Mutating a nanobody against a Legionella conjugative transfer protein

The target is a conjugative transfer protein from Legionella, possibly a single domain of it: MKGYTGVVFALLFSTGFVYSANAHWLTNLIATREGAAVGLRVKAADKKNGFFSAHGFILFYASTCPHCHQFAPVLKRWCERHHAQVLPLSFDNHALPDFPDFSSATTEWVNAAFQGLAIQYPALFILNFKTQTLYPVGFGAMTESELNARMASLMPKIIAHERGESRP

The starting nanobody, numbered sequentially along its chain: QVKLEESGGGLVQAGGSLRLSCAASGSISSLDGMGWFRQAPGKEREFVADISLGDGRTYYADSVKGRFTIYRDNYKNTVYLQMNSLKPEDTAVYYCNAERYETFQEYWGQGTQVTVSS

Folding the sequences together gives this model.
């Protein structure tokens, strides 16, 4: 196990306006995936249950995809309301207007999320920062009410699964 | 593509037991999980229990842990919820839920009413 400390101190957590304008906090998530597990998220201090202190969204998209443009503002508003972070992963290395900072949808991310199945976008997953488990949320341009309903059913399942409930 | 049919709801006295059934039909061979949610009048729908169809692991909401048991019948594509030590606060419409992760599809049944009288 290596690299825990480096990511924490990269001043990326200073919100690094600088950074590169690129997604500095999203870069931390990518670094965590690449073998340095530093998963400290601050946003959820005193949040009830703290779900989004330990989880964030992964959005796979292409900038030429009309459904991606339709969905992005829905996801952005949802995340602002619930204090959730998003890592936008681009297949074509161009931004969406609602997510100007992005990272590439690398082979490692694609394999982890789609596991050899057909790639679809937009595709939305929840990532557990510590275990790196990806939970499928949905694909296509969900409306706000569809995203609300899906998250309401999915979040408690994730919480129960992560508590390691009884086996049959 | 997948249909879920619940049964087994009804009226029962506090302290009693009921068993709910959810039979899945259609394109069911690739389902990854099945479970139960419930919704009382004026409240949000809440998670009750889930079973992974691959490895049989079960998961429960804290409010039902120790009283409810979810299990499956390997031959009938049916999932059961055994509800023991029922309380008036368990009164709700119970919905079966199924998921196919590879296509990001979620399926719901029509619901079955459970009423627990004091």
């Amino acid at each position: 196990m290596k690299g825990y400390t480096g990511v924490v101190f990269a001043l990326l957590f200073s919100t690094g306006f600088v950074y590169s304008a690129n997604a500095h906090w999203l870069t931390n998530l990518i670094a965590t995936r690449e073998g340095a597990a530093v998963g400290l998220r601050v946003k959820a201090a005193d949040k009830k249950n703290g779900f989004f202190s330990a989880h964030g969204f992964i959005l796979f998209y292409a900038s030429t995809c009309p459904h991606c443009h339709q969905f992005a503002p829905v996801l952005k508003r949802w995340c602002e309301r619930h204090h959730a972070q998003v890592l936008p992963l681009s297949f074509d290395n161009h931004a969406l207007p609602d997510f100007p900072d992005f990272s590439s949808a690398t082979t490692e991310w694609v394999n982890a999320a789609f596991q050899g199945l057909a790639i679809q976008y937009p595709a939305l997953f929840i990532l557990n920062f510590k275990t790196q488990t990806l939970y499928p949320v949905g694909f296509g341009a969900m409306t706000e009410s569809e995203l609300n309903a899906r998250m309401a059913s999915l979040m408690p399942k994730i919480i129960a699964h992560e508590r390691g409930e009884s086996r049959p | 593509q997948v249909k879920l049919e619940e049964s087994g709801g009804g009226l029962v006295q506090a302290g009693g037991s009921l068993r709910l059934s959810c039979a899945a039909s259609g394109s069911i061979s690739s389902l990854d999980g099945m479970g139960w949610f419930r919704q009382a009048p004026g409240k949000e729908r809440e998670f009750v229990a889930d079973i992974s169809l691959g490895d049989g692991r079960t998961y429960y909401a804290d409010s039902v842990k120790g009283r409810f048991t979810i299990y499956r019948d390997n031959y009938k594509n049916t999932v059961y919820l055994q509800m023991n030590s029922l309380k008036p606060e368990d009164t709700a419409v119970y919905y079966c839920n199924a998921e196919r992760y590879e296509t990001f599809q979620e399926y719901w049944g029509q619901g079955t009413q459970v009423t627990v009288s004091s």

All structures and binding effects here are computed rather than measured.

What do Y59Q in the nanobody's CDR2 loop and N97W in its CDR3 loop do? They are predicted to weaken binding greatly. Originally, Y59 rests against target A160, H161 and E165, while N97 hydrogen-bonds to target K157. The candidate cannot be placed reliably, but losing an aromatic surface and crowding a polar site are plausible costs.

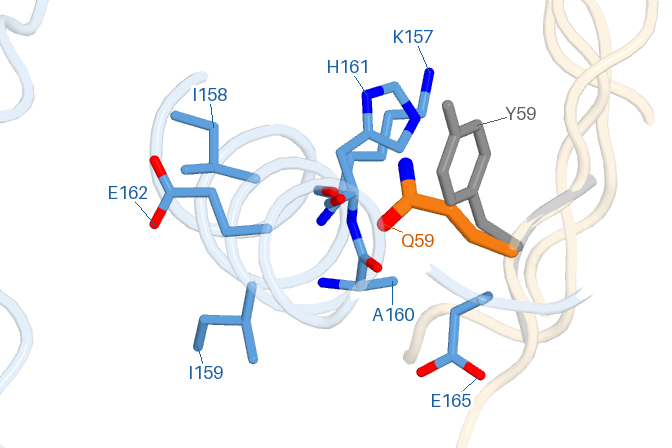
Y59Q overlaid on the earlier pose near target A160, H161 and E165, with the old side chain gray, the new one orange and target residues blue. Throughout, dashed lines are the polar contacts of just the one model drawn; a bond that most other predictions lack is treated as absent in the text.

What about Y59N, N97W and F104Q? This candidate ranks far lower than the start and has no dependable pose. Besides altering the same two sites, it puts a polar amide in place of the F104 ring, which lies against target F125, P136, G138 and F139. Any of the three mutations could be responsible.

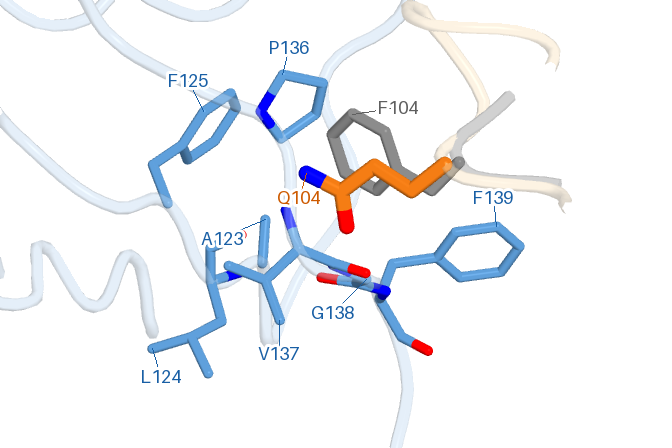
F104Q overlaid on the earlier pose, beside target F125, P136 and F139.

How do G56W, Y101Q and F104H fare? They make a much poorer predicted binder. G56 has no lasting target contact to lose, whereas Y101 and F104 both touch target P136. Aromatic rings pack well on proline, so more polar replacements may fit less well, though the new arrangement is uncertain.

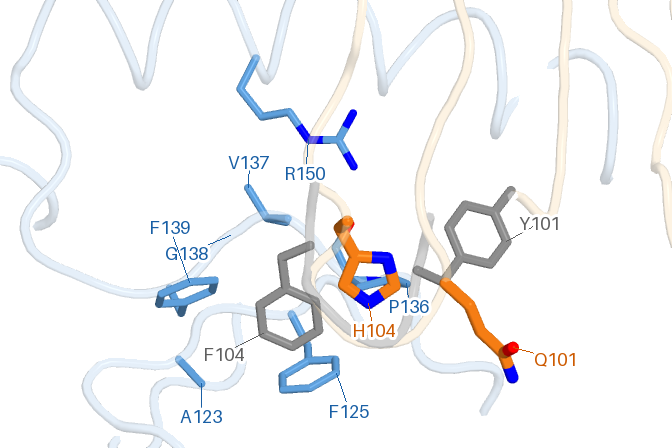
F104H and Y101Q overlaid on the earlier pose, around target P136 and F139.

What happens with E99Y, F104T and E106Y, all in CDR3? Predicted binding weakens sharply. Both binder glutamates form salt bridges with target R150; E99 also pairs with target K157, and E106 hydrogen-bonds to target S153. No clear pose emerges, but tyrosine cannot supply their negative charge, a likely cost whatever F104T contributes.

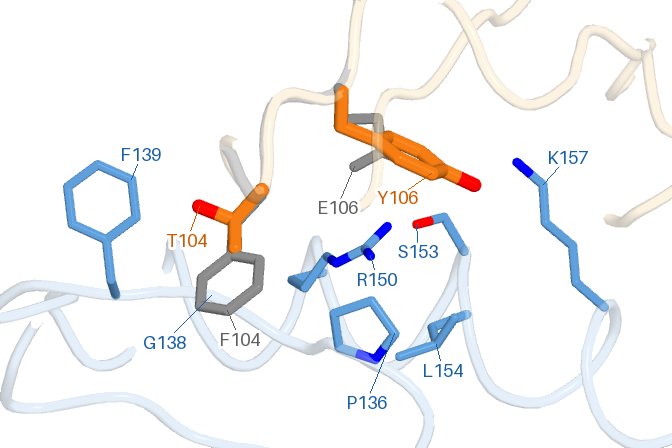
F104T and E106Y overlaid on the earlier pose, near target F139, R150 and S153.

Do Y101L and E102D make a difference? The candidate ranks about the same, so the start remains the working design. The nanobody shifts, position 101 lets go of target P136, and position 102 grazes target F139 instead of L117. The Y101 contact therefore looks dispensable.

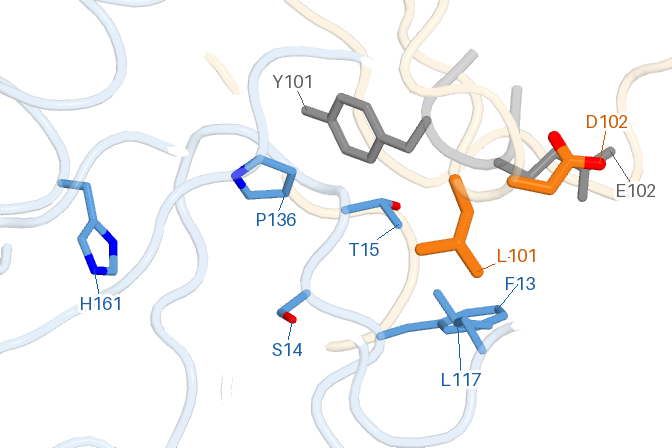
Y101L and E102D, with target L117 and P136.

How does Y59L with F104A compare? Predicted binding is essentially unchanged, and neither mutation is kept. In a shifted pose, L59 still meets target A160 and H161 but loses E165, while A104 retains target G138 and F139 but loses F125 and P136. Smaller nonpolar side chains seem adequate here, at least together.

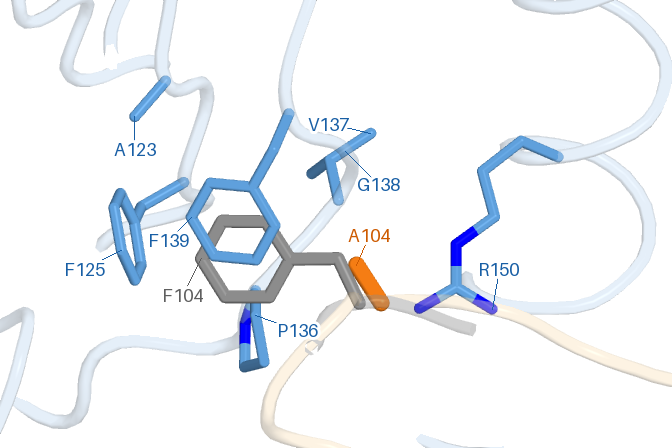
F104A, beside target P136, G138 and F139.

What if Y59L comes with T103Y and E106Q? The candidate is predicted to bind much more weakly, with no reliable placement. Since Y59L is tolerated alongside F104A, suspicion falls on the others. Tyrosine adds bulk where T103 only brushes target F139, and glutamine removes the charge that E106 offers target R150.

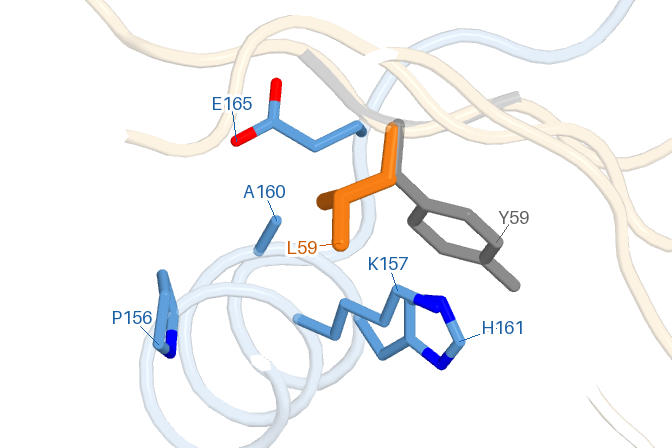
Y59L overlaid on the earlier pose, near target A160 and H161.

Where do D50H, T103R and F104P land? They rank far below the working design. They replace the aspartate that hydrogen-bonds to target H161, add positive charge near target F139, and constrain the CDR3 backbone with proline. Each could hurt, and the modelled pose is too uncertain to separate them.

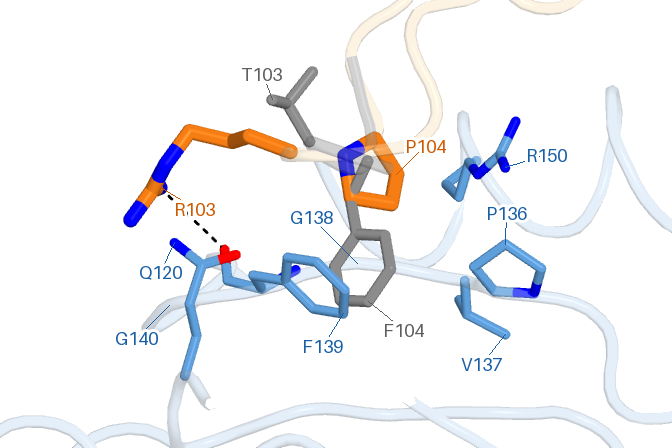
F104P and T103R, with target P136, G138 and F139.

What comes of N97V and Y101W? The result is a far poorer predicted binder whose position on the target is unclear. Valine's side chain cannot reproduce the N97 hydrogen bond to target K157, and tryptophan may be awkwardly large beside target P136.

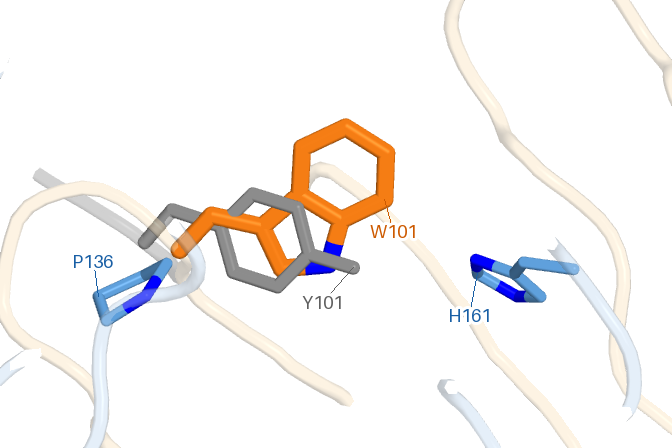
Y101W overlaid on the earlier pose, with target P136 and H161.

What do D32I in CDR1 and S52R in CDR2 bring? They are predicted to strengthen binding, and both enter the working design. Neither original residue contacts the target steadily, nor does I32. The nanobody repositions, bringing Y101 against target L117 and R52 near target K157. Those two positive charges should repel, so the contacts do not readily explain the gain.

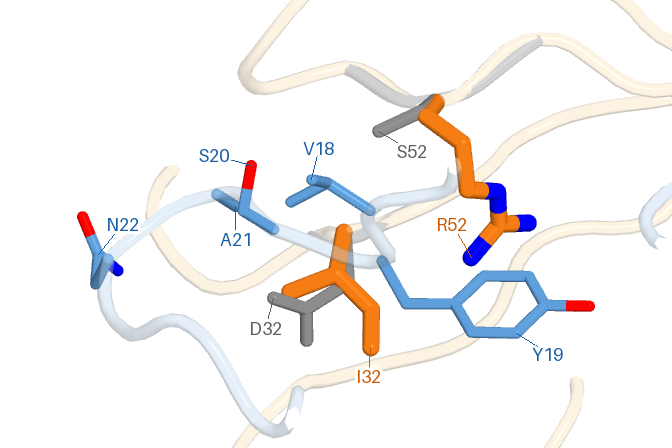
S52R and D32I, with the old binder overlaid on the new pose and target V18 through N22 drawn.

How does this working design respond to L53P and D55E? It is predicted to bind more weakly, so both are dropped. Neither position holds a target contact before or after. The pose moves, perhaps because proline reshapes CDR2, but no direct interaction accounts for the loss.

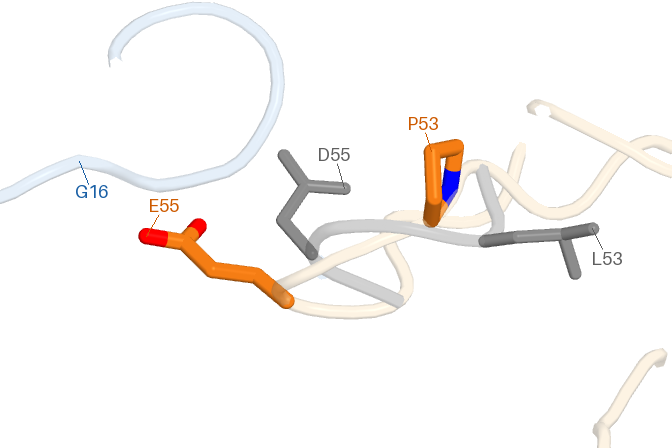
D55E and L53P near target G16, with the old binder overlaid on the new pose.

And G54S with R57K, in the same loop? This candidate ranks lower and is set aside. Position 54 stays out of steady contact, and lysine loses the faint touch of R57 on target E165. The accompanying shift also separates binder R52 from target K157, so relieving that repulsion is apparently not enough.

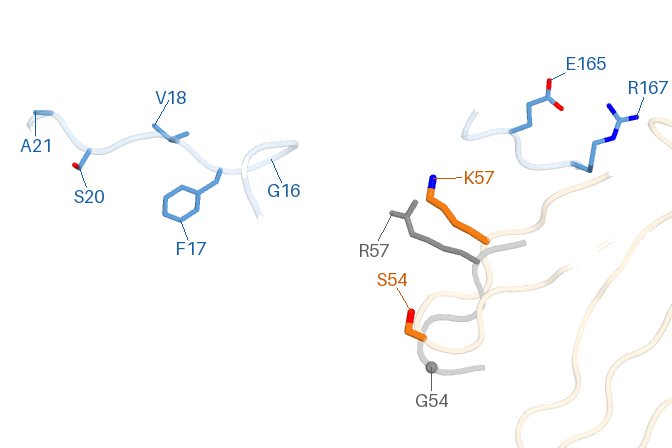
R57K and G54S, with target V18, E165 and R167.

What if R57K is paired with Q105K? The candidate is predicted to bind more tightly and becomes the working design. The pose shifts and the light contact with target E165 disappears again, while position 105 has no steady partner in either form. Contacts leave this unexplained, although the two R57K candidates suggest that the accompanying mutation matters.

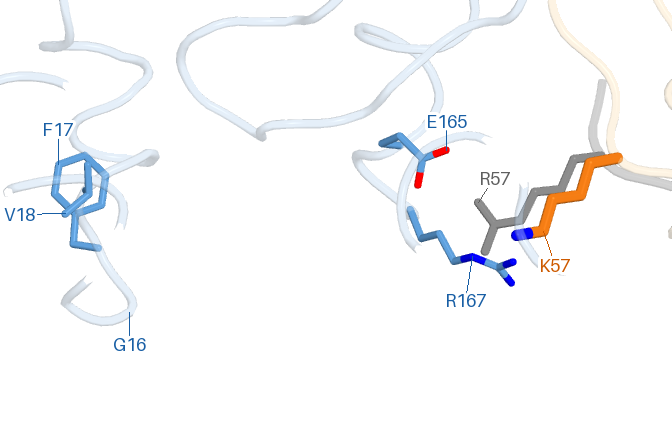
R57K, near target E165 and R167.

What is the effect of Y101F and F104S? The candidate ranks far lower. F101 keeps target L117 and gains P136, while S104 loses P136 but stays against target G138 and F139. Alanine was tolerated with those same contacts, so serine's polarity, the missing Y101 hydroxyl or the changed background may matter more than the lost contact.

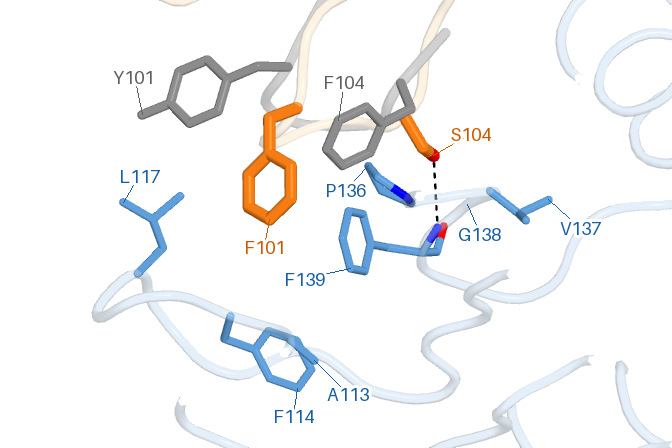
F104S and Y101F, among target L117, P136 and F139.

How about D50W with E106Q? Binding is predicted to weaken greatly, and no trustworthy pose is found. In the working design, D50 only skims target K157, whereas E106 lies against target R150, pairs with its charge and hydrogen-bonds to target S153. Neutralizing E106 is again a plausible cause, though tryptophan's bulk could also interfere.

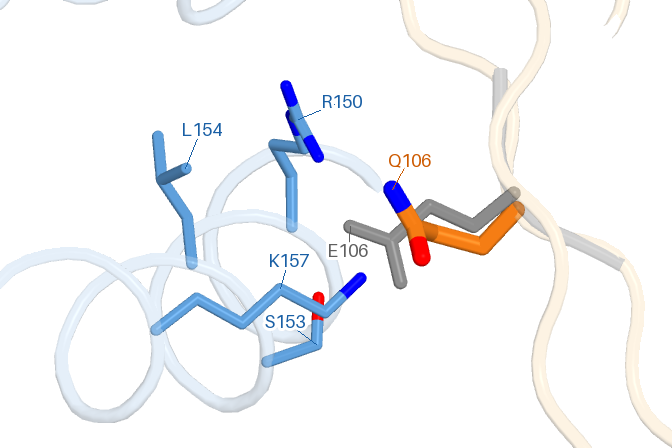
E106Q overlaid on the earlier pose, beside target R150, S153 and K157.

What follows from I32K, R100N and F104T? They give a better predicted binder, and all three are kept. K32 now brushes target P136, and position 100 still has no steady contact. T104 retains target P136, G138 and F139 and adds V137, suggesting that a compact, branched side chain suits this strand. Elsewhere, target E165 gains a salt bridge from binder R52 and a hydrogen bond from Y59, and binder E102 settles against target L117. No single mutation can take the credit.

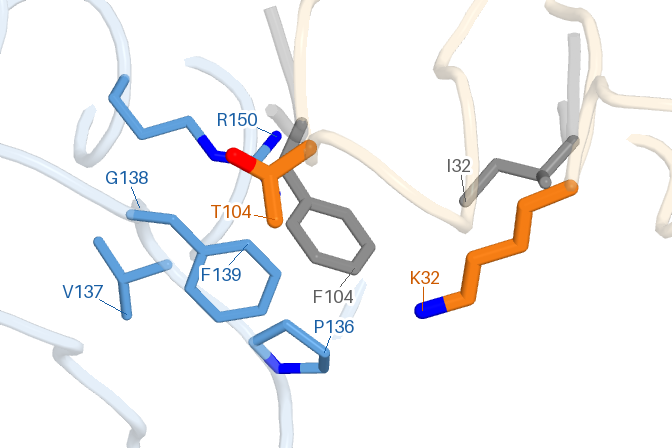
F104T and I32K, with target P136 through F139.

This candidate is the best overall and ranks far higher than the start. It carries D32K, S52R, R57K, R100N, F104T and Q105K: QVKLEESGGGLVQAGGSLRLSCAASGSISSLKGMGWFRQAPGKEREFVADIRLGDGKTYYADSVKGRFTIYRDNYKNTVYLQMNSLKPEDTAVYYCNAENYETTKEYWGQGTQVTVSS

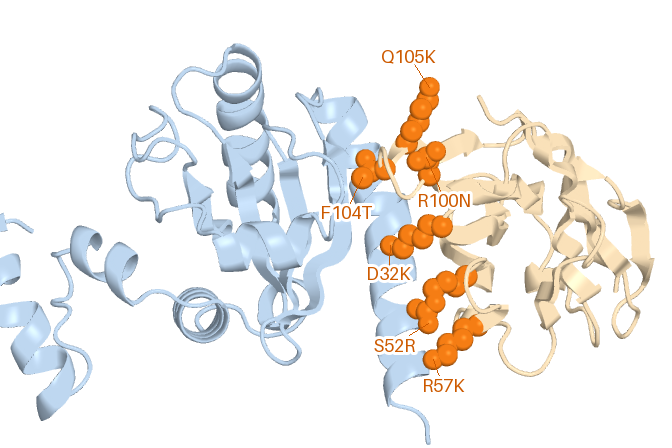
The final complex, with the target pale blue, the binder pale orange and side chains that differ from the start as orange spheres.

The predictions favor a binder that meets the target's positively charged helix with acidic and polar side chains. Binder E99 and E106 pair with target R150 and K157, while N97 hydrogen-bonds to K157 and E106 to S153. The framework aromatics F37, F47 and W108, never mutated here, cover target S153, P156, K157 and A160.

Farther along the target, the preferred charges vary. Binder R52 and K57 both end up paired with target E165, and binder D62 with target R163, though binder K65 remains near the like charge of target R167. Position 59 appears to need a hydrophobic surface for target A160 and H161, with tyrosine adding a hydrogen bond. Position 104 packs along target P136 to F139 and need not be aromatic, since threonine serves in the best design.

The predictions argue against neutralizing binder E99 or E106, making N97 hydrophobic, or putting a ring at position 50. Every candidate with such a mutation ranks far lower, although each carries other mutations too.